# Side-chain swaps in a minibinder against a MerR family regulator

A phenylalanine flanked by two arginines along one helix marked the binding site on the target, a MerR family transcriptional regulator from Alphaproteobacteria. All structures and outcomes described here were computed, and none was tested experimentally.

Target sequence: MTAATYSIRDLADAFDVSLRTLRFYEGRGLIAPQRRGNRRIYSSADRERLQRILQLARFDFSLSEIARLLLLDPASQTMQSALLTRLRELDDDIAARTKARNELRDILARKNLAEVA

Starting 70-residue minibinder: MIDFADYSFREMKRYLRSLDPEEQRRLAAFARENGFVLSFDPDGFNVFVDKGQLFLGDLALLLNEFFDRR

Modelled complex:
């Protein structure tokens, strides 16, 4: 089977990202499509790379950090350390939000109980 | 010149929160023209989108464009 290729619109639609964002990623060196005339041709590997970029962005890495992380061996200690540090930061955020949510829930429960009584 | 590709969402929020109120207001107006609703409150900076998901690249590009024109 021949390798699939994608236009910039194909990727934009598939990932619900703007054409401008894809061009920005290219300018930053995050993705490097081939050219056919004025058209960009993305490979299956380019598509997988974009998917990875978007995943790392959901973990709150900057685009510059993502560019660096994509150069690392996924099994490296440096990669593992970066991911574990990010995970710890996410856990702290969740704990803080949970505490606030619990306090709000308690306030609402006391108000509701007072209204019933 | 600031390049917001170097910023995470958290870092972007921290930077934008430090702007004076006049700049925050101008940024909010610029963002609205591009489909973003930015709000500033005492506890932080919130971003909402009119359509789809908010992506790091979209926000970084928006901010680069806004601060580049000044």
């Amino acid at each position: 089977m021949t390798a699939a290729t994608y236009s910039i619109r194909d990727l934009a639609d598939a990932f619900d990202v703007s054409l401008r964002t894809l061009r920005f990623y290219e300018g930053r060196g995050l993705i490097a499509p081939q050219r056919r005339g004025n058209r960009r041709i993305y490979s299956s590997a380019d598509r997988e790379r974009l998917q990875r970029i978007l995943q790392l962005a959901r973990f709150d890495f900057s685009l510059s950090e993502i560019a660096r992380l994509l150069l690392l061996d996924p099994a490296s200690q440096t990669m593992q350390s970066a991911l574990l540090t990010r995970l710890r930061e996410l856990d702290d955020d969740i704990a803080a939000r949970t505490k606030a949510r619990n306090e709000l829930r308690d306030i609402l429960a006391r108000k509701n109980l007072a209204e019933v009584a | 010149m600031i390049d917001f590709a170097d910023y995470s969402f958290r870092e972007m929020k921290r930077y934008l929160r430090s702007l004076d109120p006049e700049e925050q207001r101008r940024l909010a107006a610029f963002a609205r023209e591009n489909g973003f609703v930015l709000s500033f409150d005492p506890d932080g900076f919130n971003v909402f989108v009119d359509k789809g998901q908010l992506f790091l690249g979209d926000l970084a590009l928006l901010l680069n464009e806004f601060f580049d024109r000044r």

In the starting model, binder Leu61 lay against that phenylalanine, target Phe24, and neighbouring Arg20, while binder Asp3 paired with target Arg28. The binder's N-terminal loop ran along target Leu63 and Ser64, and the start of its third helix met target Ser18, Thr21 and Ala57. Each variant was made from, and compared with, the best design so far, called the reference.

(1) Grafting A5F onto the starting design improved its predicted grip, and the variant became the reference. In the binder's N-terminal loop, Ala5 had touched target Arg28 and Leu63. Phe5 also packed against target Phe24, Leu30 and Ser64, while keeping the backbone-to-backbone hydrogen bonds with Leu63 and Ser64. The ring probably covered a largely nonpolar surface that a methyl group could not span.

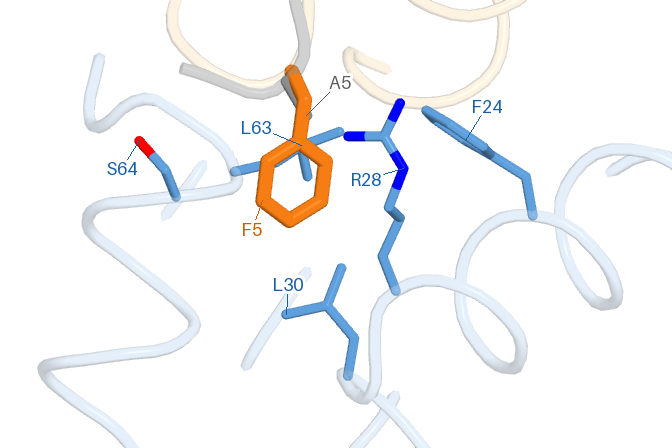
The A5F swap, with the old side chain in gray, the new one in orange, and target Phe24, Arg28, Leu30, Leu63 and Ser64 in blue. Here and below, any dashes link polar atoms that lie close in one sampled model; the text goes by what most predictions agree on, which may be fewer bonds.

(2) Following F48K and E65D, predicted affinity increased, and both swaps were kept. Binder position 48, on the second strand, made no steady target contact with either side chain. Position 65, on the third helix, formed a salt bridge with target Arg20 before and after. The contacts did not explain the gain or assign it to either swap.

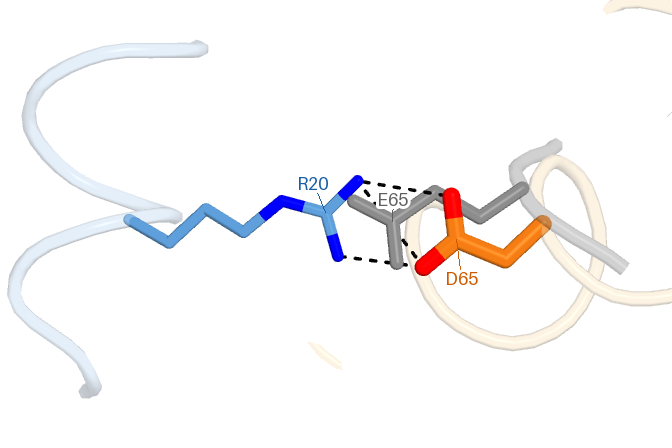
The E65D swap beside target Arg20.

(3) Variant G57S had far lower predicted affinity and was discarded. Binder Gly57, early in the third helix, had made a backbone hydrogen bond to target Tyr25. With serine, the binder could not be placed reliably. One possible reason was that the helix approached the target too closely here to admit a side chain.

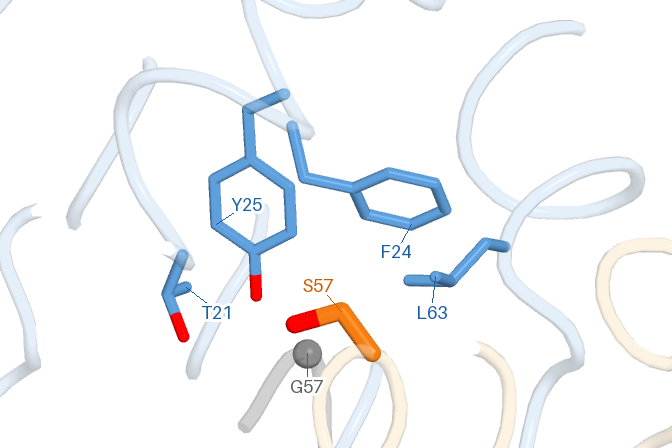
The G57S swap among target Thr21, Phe24, Tyr25 and Leu63.

(4) The variant combining D3F and D65E was predicted to be a far weaker binder and was dropped. Binder Asp3 and Asp65 had paired with target Arg28 and Arg20, respectively, but the variant gave no trustworthy arrangement of the complex. Because Glu65 had bridged to Arg20 in earlier designs, the lost charge at position 3 was the likelier cause, although it was not tested alone.

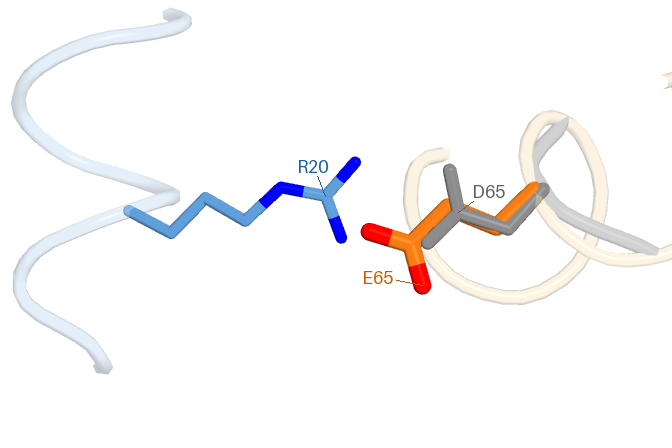
The D65E swap near target Arg20, with the variant laid onto the earlier design's pose.

(5) When L56D was compared with the reference, its modelled binding was far worse, so leucine stayed. In the binder's third helix, Leu56 had rested against target Ala57, Ser62 and Leu63. Aspartate kept only the Ala57 contact and sat near target Asp60, while binder Gly57 lost its hydrogen bond to target Tyr25. Reduced nonpolar packing and charge repulsion probably both contributed.

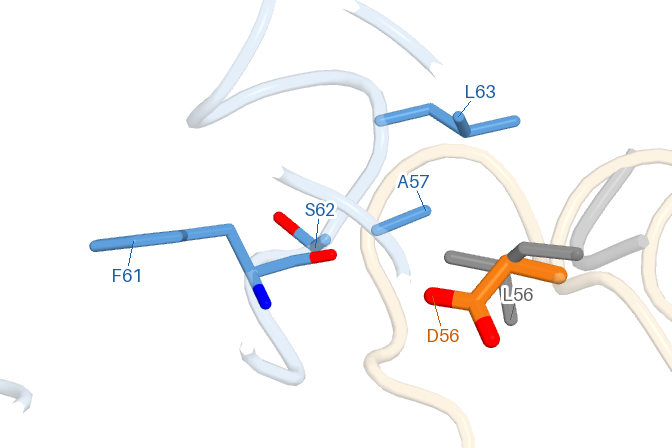
The L56D swap with target Ala57, Phe61, Ser62 and Leu63.

(6) With F55Q, the modelled complex seemed more tightly bound, and this variant became the reference. Binder loop residue Phe55 had contacted target Val17, Tyr25 and Leu54. Glutamine kept Val17 and hydrogen-bonded to the backbone of target Phe15. Nearby, a backbone hydrogen bond to target Asp16 passed from binder Gly52 to Gln53, and binder Asp58 gained a bond to the backbone of target Ser18. The loop may have settled better without the bulky ring.

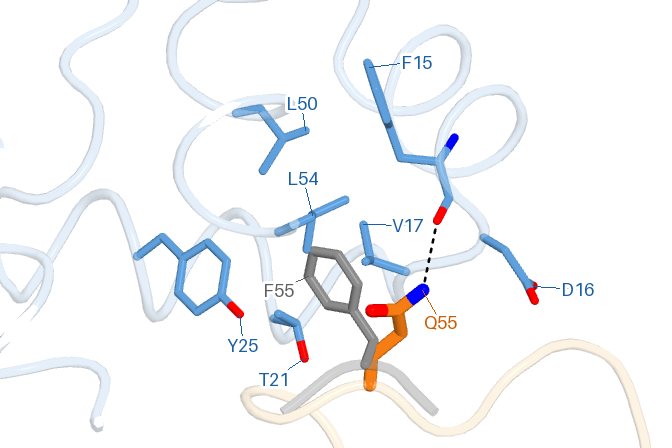
The F55Q swap with target Phe15, Asp16, Val17, Tyr25 and Leu54.

(7) Introducing D65Q loosened the predicted grip, and the swap was rejected. Binder Asp65 had formed a salt bridge with target Arg20, which glutamine only grazed. Binder Leu61 also lost contact with target Thr21. A neutral amide appeared to be a poor substitute for a carboxylate opposite this arginine.

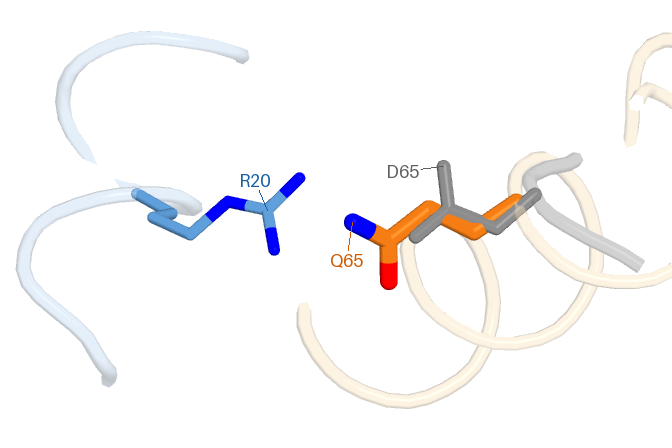
The D65Q swap beside target Arg20.

(8) After Y7H and L61F, computed affinity fell sharply, and neither was kept. Binder loop position 7 only brushed the target with either side chain. In the third helix, Phe61 retained leucine's contacts with target Arg20 and Phe24 but lost Thr21. Target Arg20 gained a hydrogen bond with binder Asn34 and lost its bridge to binder Asp65, while binder Gln55 lost its bond to target Phe15. The larger ring may have disturbed the arginine, though the swaps were not separated.

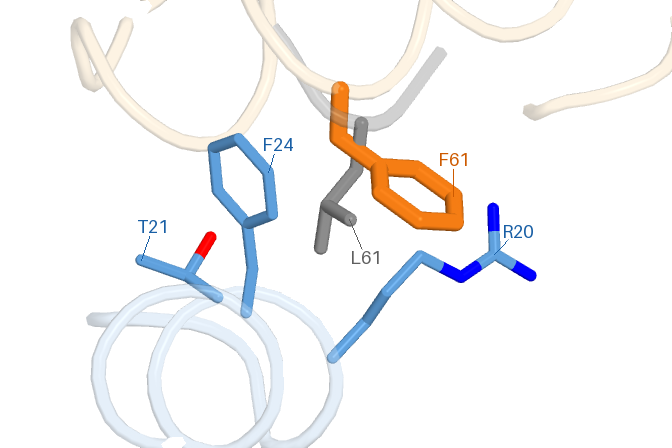
The L61F swap with target Arg20, Thr21 and Phe24.

(9) Variant F5A showed lower predicted affinity, so the binder retained Phe5. Alanine preserved the backbone pairing with target Leu63 and Ser64 but gave up packing against target Phe24, Leu30 and Ser64. This reversal of the first swap supported the view that the ring added something beyond the backbone bonds.

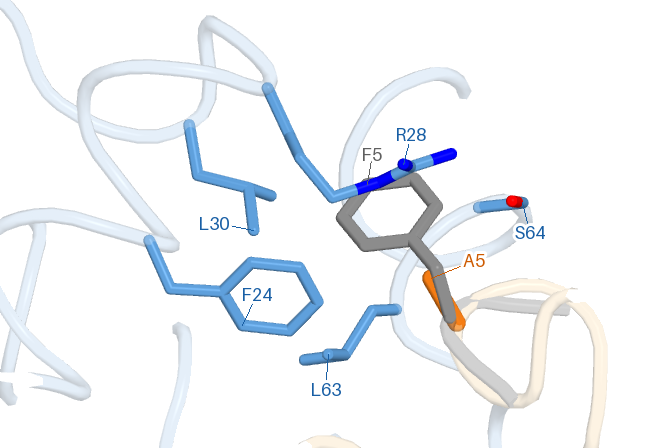
The F5A swap with target Phe24, Arg28, Leu30, Leu63 and Ser64.

(10) Carrying D6Q and L61Y, the next variant was predicted to be a much weaker binder and was set aside. Binder loop position 6 still hydrogen-bonded to target Ser64. Binder Tyr61, like Phe61 earlier, lost target Thr21, and the bridge from binder Asp65 to target Arg20 again disappeared. The repetition suggested that aromatic rings fitted position 61 poorly, although neither was tried alone.

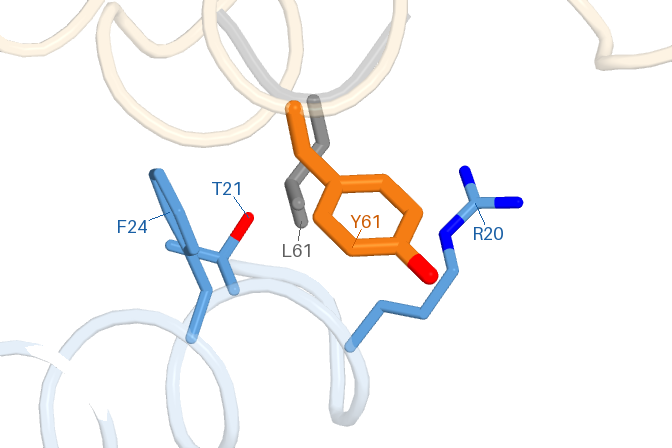
The L61Y swap with target Arg20, Thr21 and Phe24.

(11) Set against the reference, D6N was judged about equivalent in predicted binding, and Asp6 remained in the binder. Both side chains hydrogen-bonded to target Ser64. A serine hydroxyl can partner either an amide or a carboxylate, so the charge seemed dispensable.

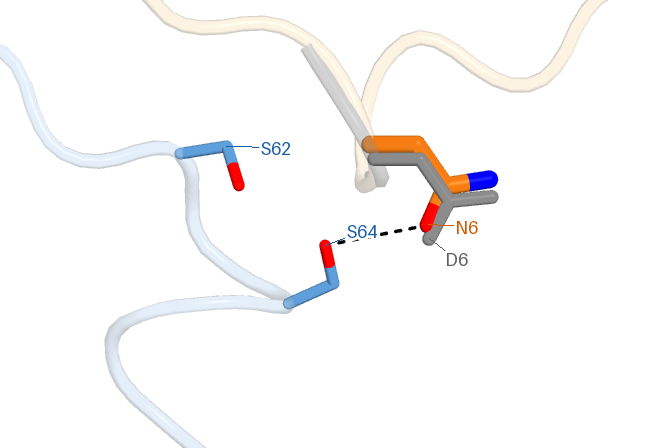
The D6N swap near target Ser62 and Ser64.

(12) With F9L and A60N, the modelled complex seemed far more loosely bound, and the reference stood. In the binder's first helix, Phe9 had made a backbone hydrogen bond to target Asp60, which leucine scarcely reached. In the third helix, Asn60 pressed against target Phe24 and Leu63, where alanine had made only light contact. Binder Asp58 lost its bond to the backbone of target Ser18, and binder Leu61 lost target Thr21. Crowding an amide against nonpolar residues was a plausible cost, but either swap could have been responsible.

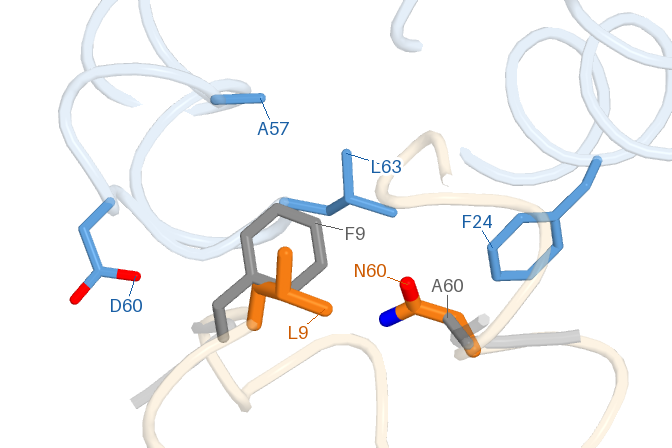
The A60N and F9L swaps with target Phe24, Ala57, Asp60 and Leu63.

(13) Grafting F5M onto the reference weakened its predicted grip, and the swap was not kept. Methionine preserved most of the ring's contacts but missed target Phe24, as alanine had. Binder Arg10 exchanged its salt bridge with target Asp60 for packing against Asp93, and binder Asp58 lost its bond to the backbone of target Ser18. Aromatic contact with Phe24 may have been what the flexible chain could not supply.

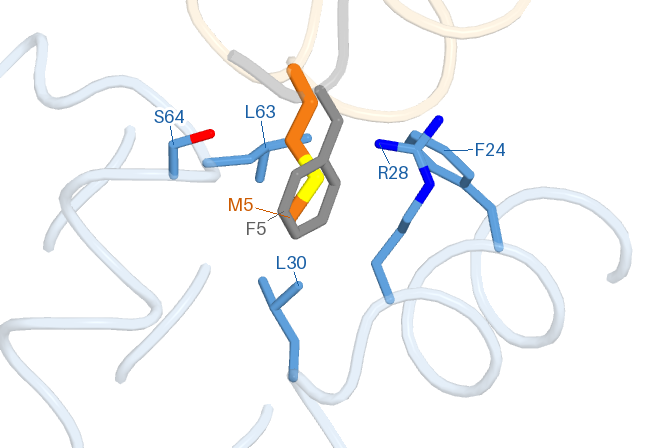
The F5M swap with target Phe24, Arg28, Leu30, Leu63 and Ser64.

(14) Following F5W and Q55I, predicted affinity rose, and both entered the reference. Binder Trp5 kept every contact of phenylalanine and also reached target Tyr25. Binder Ile55 gave up the hydrogen bond to target Phe15 but packed against Leu54 as well as Val17. Both swaps plausibly improved nonpolar coverage, and neither could be credited alone.

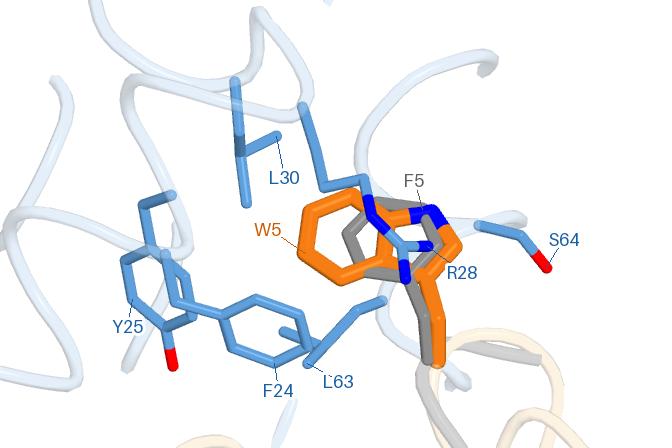
The F5W swap with target Phe24, Tyr25, Arg28, Leu30, Leu63 and Ser64.

(15) The variant with Q53H and A60M had lower computed affinity and was discarded. Binder loop residue His53 hydrogen-bonded to target Asp16, and binder Met60 lay against target Phe24 and Leu63, both replacing marginal contacts. However, binder Trp5 lost target Tyr25. Methionine may have crowded the surface used by tryptophan, though its effect was not isolated.

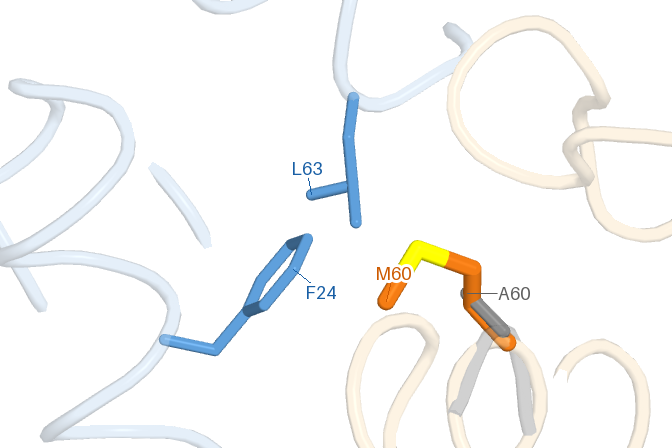
The A60M swap beside target Phe24 and Leu63.

(16) As a variant of the reference, D3E was predicted to be a weaker binder, so aspartate stayed. Either acid in this binder loop formed the salt bridge with target Arg28. Binder Phe9 gained contact with target Ala57, while binder Trp5 lost target Tyr25. Since Trp5 also leaned on Arg28, the longer acid may have shifted their arrangement.

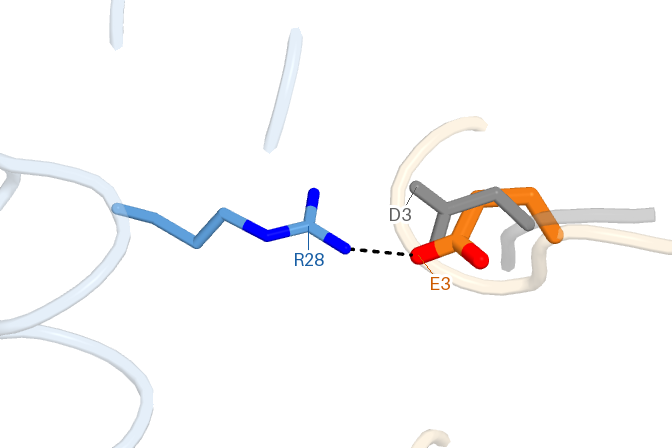
The D3E swap beside target Arg28.

(17) When W5A and D65E were assessed together, modelled binding was worse, and both were rejected. Binder Glu65 maintained the bridge to target Arg20, whereas binder Ala5 lost packing against target Phe24, Tyr25, Leu30 and Ser64. Removal of the ring was the likelier cause, given the earlier F5A result, but a contribution from position 65 was not excluded.

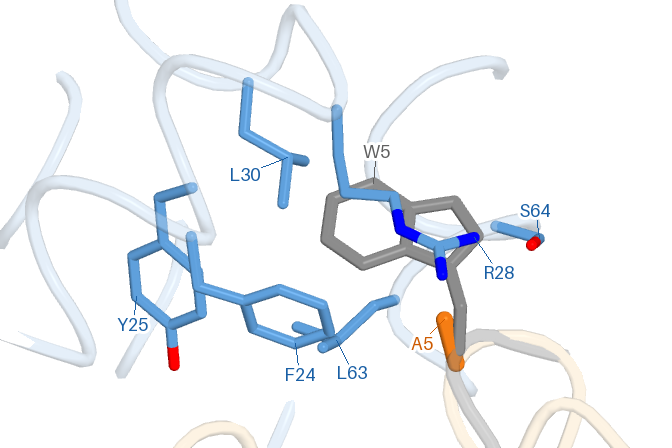
The W5A swap with target Phe24, Tyr25, Arg28, Leu30, Leu63 and Ser64.

(18) With R10A, the modelled complex seemed about as tightly bound, and the reference was unchanged. In the binder's first helix, Arg10 had formed salt bridges with target Asp60, Glu89 and Asp93, while lying near target Arg86. Alanine kept only the backbone hydrogen bond to Asp60. Repulsion from Arg86 and the cost of desolvating charges may have offset the bridges.

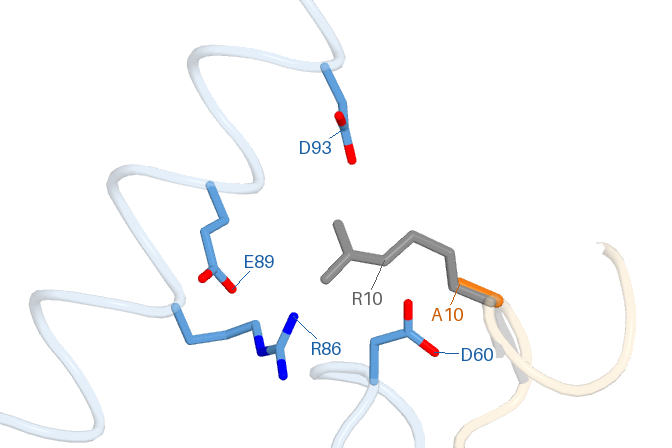
The R10A swap with target Asp60, Arg86, Glu89 and Asp93.

(19) Adding D6T and G52Y loosened the predicted grip, and neither was retained. Binder Thr6 lost aspartate's hydrogen bond to target Ser64 and only skimmed Ser62 and Ser64. Binder loop position 52 stayed in marginal contact with target Asp16, and binder Trp5 again lost target Tyr25. The missing bond may have unsettled the N-terminal loop, but replacing a flexible glycine could also have mattered.

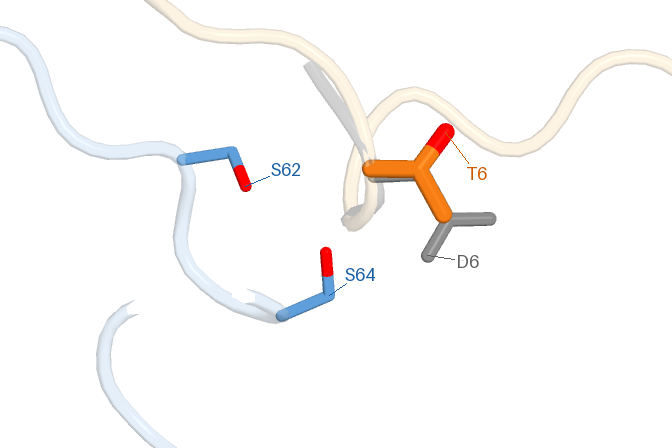
The D6T swap near target Ser62 and Ser64.

The best design was variant 14, which differed from the start by A5W, F48K, F55I and E65D. It was predicted to bind far better than the starting design, with a confidently modelled interface.

Final sequence: MIDFWDYSFREMKRYLRSLDPEEQRRLAAFARENGFVLSFDPDGFNVKVDKGQLILGDLALLLNDFFDRR

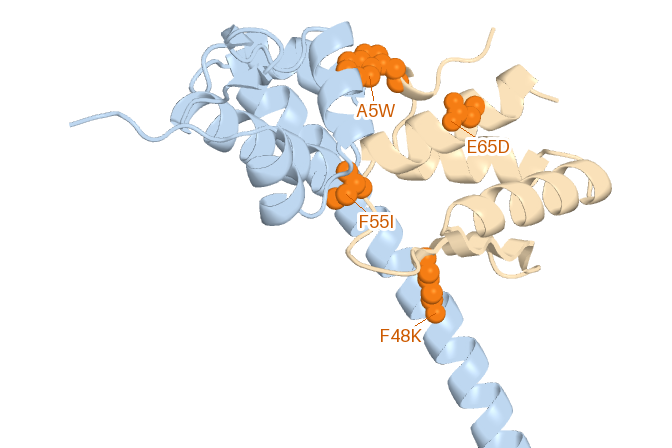
The whole final complex, with the target in pale blue, the binder in pale orange, and side chains that differ from the start as orange spheres.

Overall, the predictions favored a large aromatic residue at binder position 5, covering the target patch around Phe24, Leu30 and Leu63 while its backbone paired with Leu63 and Ser64. They favored aspartates at binder positions 3 and 65, facing target Arg28 and Arg20, and aspartate or asparagine at position 6 for target Ser64. In and beside the binder's third helix, the preferred arrangement had Ile55, Leu56 and Leu61 for packing and glycine at 57. Glutamine also served at 55, and binder Asp58, never varied, hydrogen-bonded to target Ser18 and Thr21. The salt bridges of binder Arg10 appeared optional.

The predictions argued against an acid at binder position 56, even a small serine at 57, a neutral amide at 65, a longer acid at 3, and removal of the ring at 5. On the weaker evidence of paired swaps, they also disfavored aromatic rings at 61 and side chains larger than alanine at 60.